Comparing minibinder designs against a PadR regulator

The target is a transcription regulator PadR N-terminal domain-containing protein, with this sequence: MRADHLTQLRKGALELAVLALLDRAPSYGFEIVEGLAGLSGLEATTGTIYPLLTRLKNSGLVGTTWRESPKGPPRKYYTLSDAGRTELADQAAAWRQVVAAMDTLLREESR

The starting binder, which is the first template: STFERIRAYATDELLERAIREFRAIMRQAREEAREEGIEDDGTGGLSAEDREEFFLALFNEIVGAAHEQ

In silico complex, binder last:
């Protein structure tokens, strides 16, 4: 059947959310999925997140770095590039504008 | 070379797990694309090179997590 209303509304915001998480700190894929799982309305599956990360890397918005580990393989971390920070700022501004417009529309009848 | 660096830290069982999880993720991405009316041949919208890179990232995460326990 249809996805729930939150899933439908947030579809365009998932990229923004991933960029925002990476702006806070470099992260690996499982860490990003877990970070979203704690945010109601932004939960995403690994089937959605891993292809998204690959697309962001290929478009230059996200980079990767390898961190050495004393006992295991180097770990691959995703990082936000300078282009990624610019894109985050642009998407965040657009998101805030849409939210403000919708808030105005939804409150219109109360006046 | 990236595969060999990761493989050196992994058992056969971890490699098999990585393959199973990769296939499950690609299956899920295909199902989500179908629910949205997007035709998908099971690639998740990724080139063969991108799918390989994705698999290696997943394999790295699984092996890395196993060594942190």
């Amino acid at each position: 059947m249809r996805a729930d209303h939150l899933t439908q509304l947030r579809k365009g915001a998932l990229e923004l959310a991933v960029l925002a998480l990476l702006d806070r700190a470099p992260s690996y894929g499982f860490e990003i999925v877990e970070g979203l799982a704690g945010l109601s309305g932004l939960e995403a599956t690994t089937g959605t997140i891993y292809p998204l990360l690959t697309r962001l890397k290929n478009s230059g918005l996200v980079g990767t770095t390898w961190r050495e580990s004393p006992k295991g393989p180097p770990r691959k971390y995703y990082t936000l590039s300078d282009a990624g920070r610019t894109e985050l700022a642009d998407q965040a501004a657009a998101w805030r504008q849409v939210v403000a417009a919708m808030d105005t529309l939804l409150r219109e009848e109360s006046r | 070379s990236t595969f060999e660096r990761i493989r050196a830290y992994a058992t056969d069982e971890l490699l098999e797990r990585a393959i199973r999880e990769f296939r499950a993720i690609m299956r899920q991405a295909r199902e989500e694309a179908r629910e949205e009316g997007i035709e998908d041949d099971g690639t998740g919208g990724l080139s063969a090179e991108d799918r390989e890179e994705f698999f290696l990232a997943l394999f790295n995460e699984i092996v890395g997590a196993a060594h942190e326990q």

All structures and outcomes here are computed predictions, not experimental measurements.

Is the design with binder edit E61D predicted to be stronger, weaker or unchanged? Stronger, and it becomes the template. In binder helix 3, both acids hydrogen-bond to the backbone of target G29 and F30. Aspartate adds a hydrogen bond to target Y50 and a salt bridge with target R75, so the shorter side chain probably places its charge better among these partners.

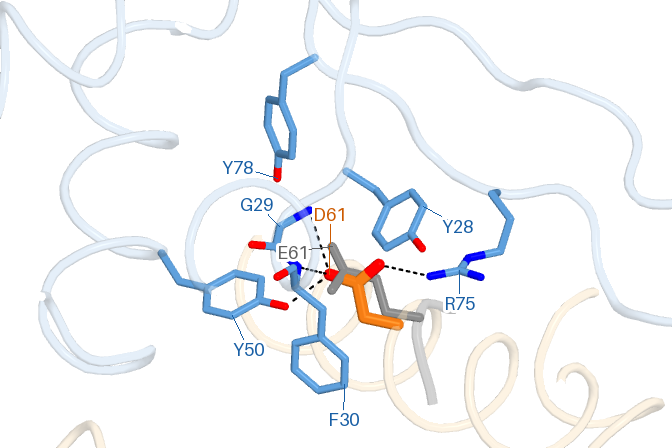
E61D, with the old side chain gray, the new one orange, and target Y28, G29, F30, Y50, R75 and Y78 blue. Here and below, any dashes link polar atoms that lie close in one sampled model; only those that persist from model to model count as bonds in the text.

After H67Q, does predicted binding go down? Yes, it goes down, and the template is kept. The helix 3 histidine hydrogen-bonds to the backbone of target K71 and rests against G72 and P73 in the same loop. Glutamine touches target K71 and G72 but loses the hydrogen bond and the proline contact. New bonds elsewhere apparently do not compensate.

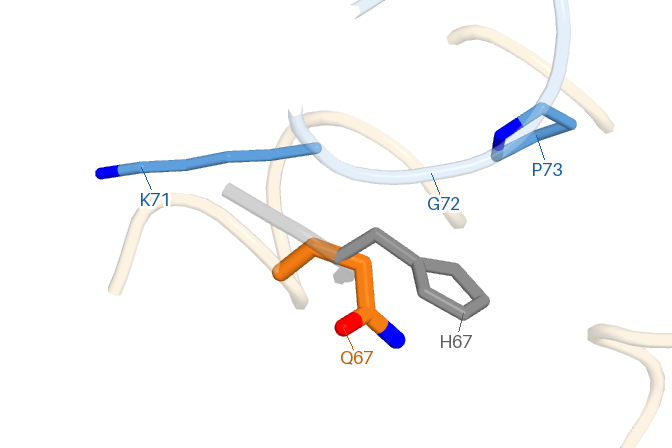
H67Q beside target K71, G72 and P73.

Does Y9R make the binder bind better in the model? No, it binds worse, so Y9 stays. This helix 1 tyrosine lies against target G72 and P73, whereas arginine finds no lasting contact. A flat ring probably suits this glycine and proline surface better than a flexible, charged chain.

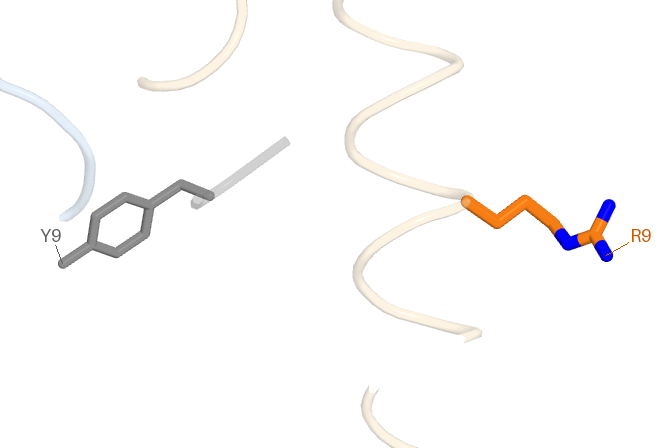
Y9R, with the old binder laid onto the new pose and no target residue near enough to draw.

Does computed binding rise after F54N? No, it stays about flat, and the template is unchanged. In helix 3, phenylalanine's contacts with target Y50 and P51 give way to a hydrogen bond from asparagine to target T54. Binder I25 picks up both lost partners, which may help offset the missing ring.

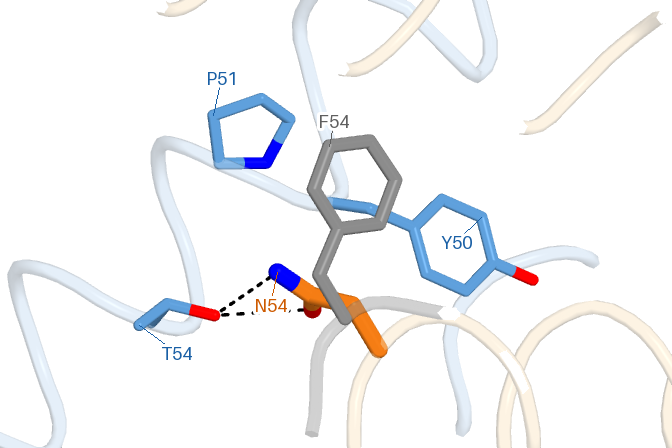
F54N with target Y50, P51 and T54.

Is L58M expected to strengthen binding, weaken it or leave it alone? It leaves it about the same and is not kept. The helix 3 leucine touches target F30 and Y50, while methionine touches only Y50. The F30 contact from this position seems dispensable.

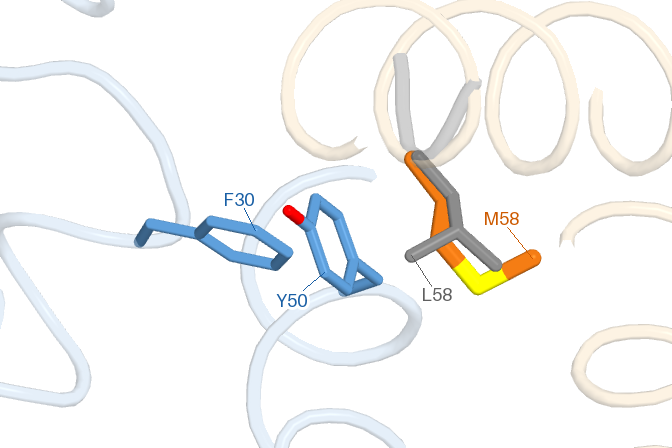
L58M near target F30 and Y50.

Does modelled binding drop with D61Q? Yes, it drops sharply, so D61 stays. Aspartate bonds to target Y50, R75 and the backbone of G29 and F30. The glutamine design cannot be placed reliably on the target, so its contacts are unknown. Since the similarly sized glutamate does bind in the model, losing the negative charge is a plausible cause.

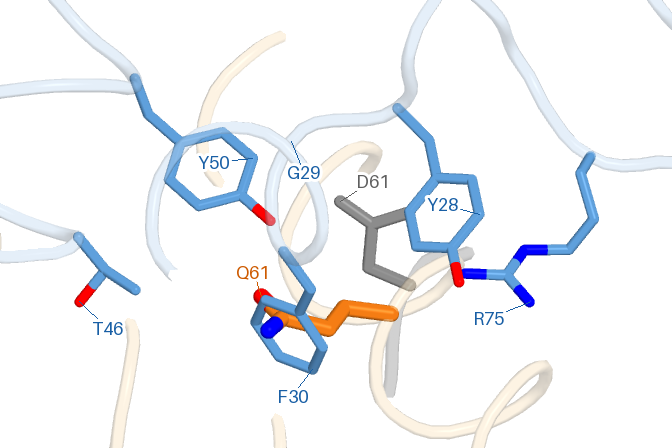
D61Q laid onto the earlier design's pose, with target Y28, G29, F30, T46, Y50 and R75.

Does T2M improve predicted binding? Yes, binding goes up, and the edit joins E61D in the template. In helix 1, threonine touches only W66, on a target strand, while methionine also reaches target P74. Nearby, binder I6 gains contact with target W66, and binder R5 meets target P74 and forms a salt bridge with target E68. The longer nonpolar side chain may help seat this end of the helix.

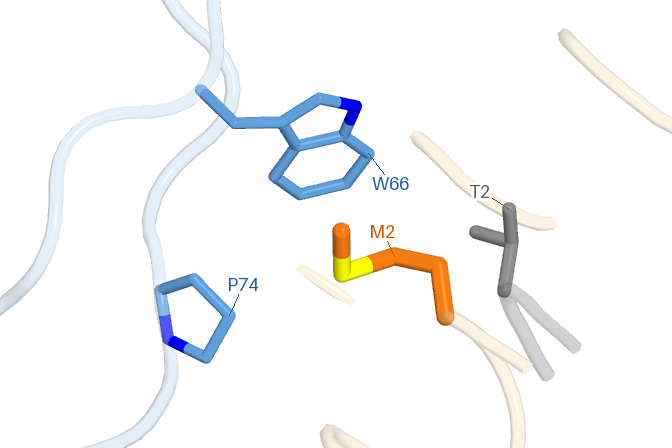
T2M with target W66 and P74.

Is binding predicted to rise after L58F? No, it stays roughly flat, and leucine remains. In this template L58 touches only target Y50, and phenylalanine adds target F30. As with methionine, whether this position reaches F30 seems to matter little.

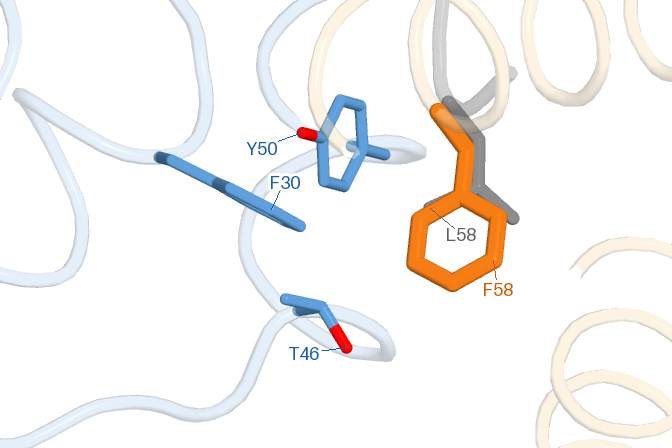
L58F among target F30, T46 and Y50.

Which does the model predict for F54I: a stronger binder, a weaker one or no change? A much stronger binder, which becomes the template. Isoleucine keeps the contacts with target Y50 and P51 and adds T54 on the same target helix. In binder helix 2, I25 gains target Y50, while Q28 touches target G47 and hydrogen-bonds to target T45. A compact, branched, nonpolar side chain may let the helices fit together better than either the bulky ring or polar asparagine does.

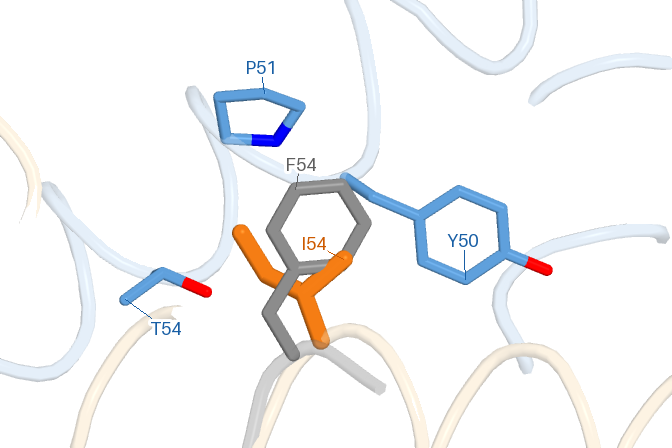
F54I with target Y50, P51 and T54.

After Y9W, does computed binding go down? No, it stays about level, and the template keeps tyrosine. Tryptophan still covers target G72 and P73 and adds K71, though tyrosine's hydrogen bond to the G72 backbone is gone, as is the one from binder H67 to target K71. Together with Y9R, this suggests that an aromatic face matters more here than the hydroxyl.

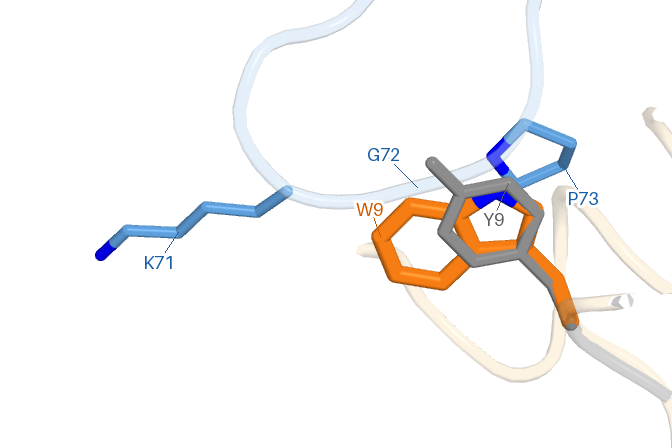
Y9W beside target K71, G72 and P73.

Does N60S give better predicted binding? No, binding stays about the same, and the edit is not carried forward. The helix 3 asparagine touches target W66 and hydrogen-bonds to the backbone of target P74 and K76. Serine keeps all of these but the K76 bond, which may be enough, especially as binder A57 now touches target K76.

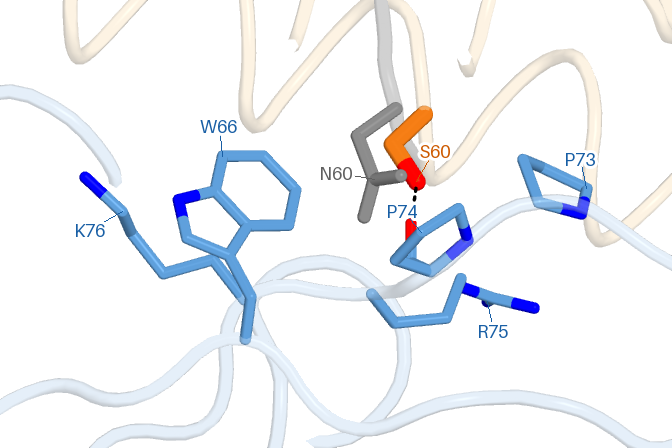
N60S with target W66, P73, P74, R75 and K76.

Does modelled binding rise after R17F? No, it falls steeply, so R17 stays. This helix 2 arginine only grazes target F30, and phenylalanine holds no steady contact. Elsewhere some contacts form and others vanish, including the hydrogen bond from binder E32 to target T48. The contacts do not explain so large a loss.

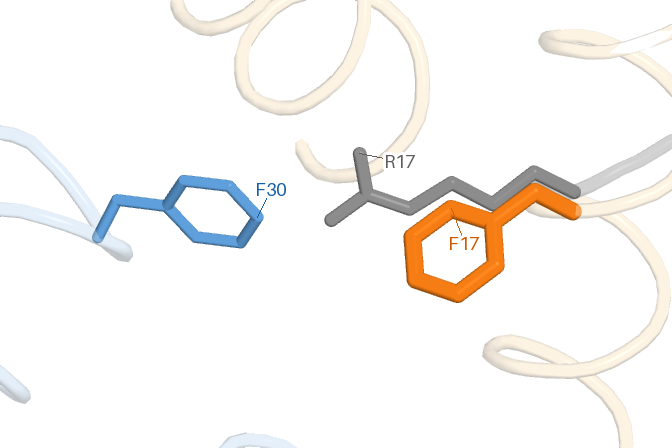
R17F with target F30.

Does D61F count as stronger, weaker or unchanged in predicted binding? Far weaker, and the template stands. Phenylalanine lies against target Y28 and F30 but gives up the hydrogen bonds to target G29, F30 and Y50 and the salt bridge with target R75. Despite its aromatic lining, this site appears to need a charged hydrogen-bond acceptor.

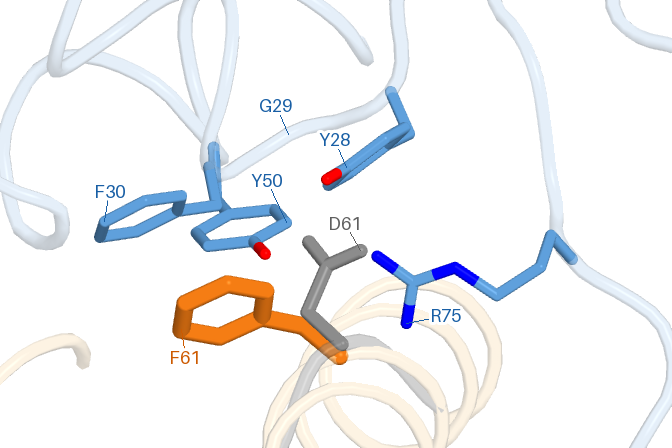
D61F among target Y28, G29, F30, Y50 and R75.

Is binding expected to go down after R5V? Yes, it goes down, and R5 is retained. From helix 1, arginine pairs with target E68 and leans on target P74. Valine makes no stable contact, probably because it lacks both reach and charge. Binder M2, I6 and Y9 each lose an interaction too, suggesting that the helix loosens.

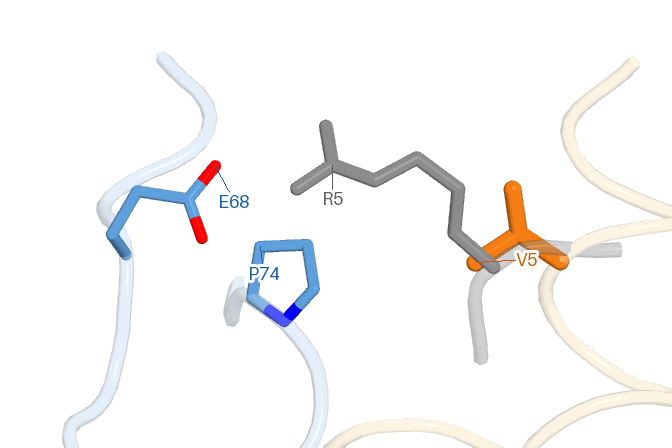
R5V with target E68 and P74.

Does A57R help the binder hold the target in the model? No, it binds worse, so alanine stays. In helix 3, alanine touches target Y50. Arginine also reaches target K76 and Y78, but brings its positive charge close to that lysine. Repulsion may outweigh the added contact, and several helix 1 interactions are lost as well.

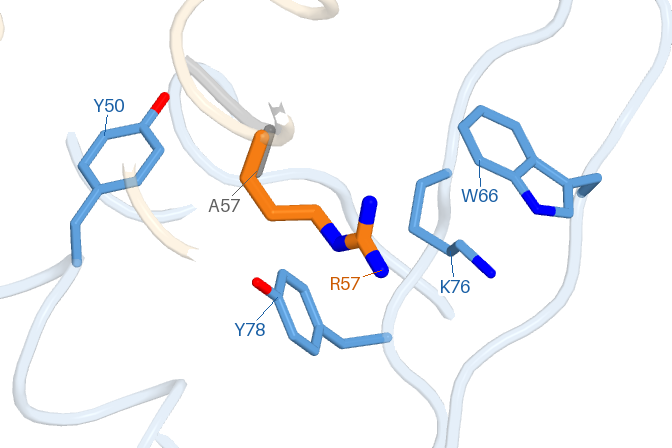
A57R with target Y50, W66, K76 and Y78.

Does predicted binding rise with I62L? No, it stays essentially flat, and the template is kept. Both helix 3 side chains rest on target F30, which seems to accept either shape. The hydrogen bond from binder E32 to target T48 disappears at little apparent cost.

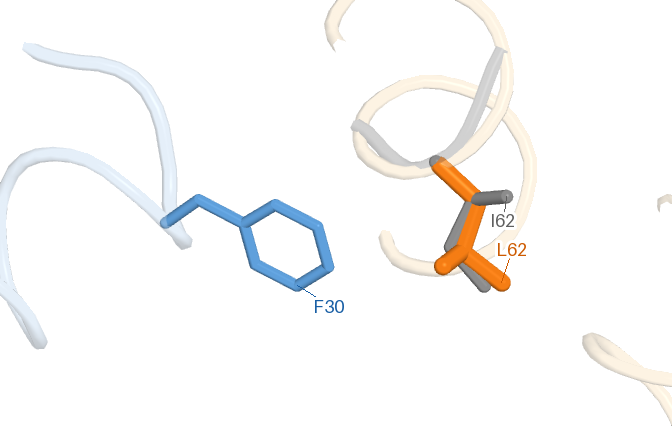
I62L beside target F30.

Which design ranks highest overall? The one combining T2M, F54I and E61D, predicted to bind far better than the start: SMFERIRAYATDELLERAIREFRAIMRQAREEAREEGIEDDGTGGLSAEDREEIFLALFNDIVGAAHEQ

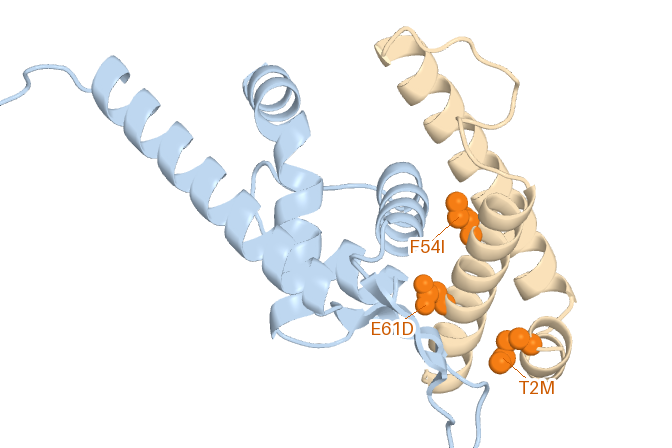
The whole final complex, with the target pale blue, the binder pale orange and the side chains that differ from the start as orange spheres.

What does this target want from a binder? The predictions favor an interface centered on helix 3. Position 61 does best with aspartate, a short acid that engages target Y50, R75 and the backbone of G29 and F30. Position 54 does best with isoleucine, compact and nonpolar against target Y50, P51 and T54, with binder I25 and Q28 nearby on helix 2. Toward target W66 and the loop that follows it, the predictions favor a long nonpolar methionine at binder position 2, arginine at 5, an aromatic ring at 9 and histidine at 67. They tolerate the nonpolar swaps tried at 58 and 62, and serine at 60.

The predictions argue against uncharged replacements at 61, arginine at 9, valine at 5, glutamine at 67, and a positive charge at 57 beside target K76. They also favor arginine over phenylalanine at 17, even though that position hardly meets the target.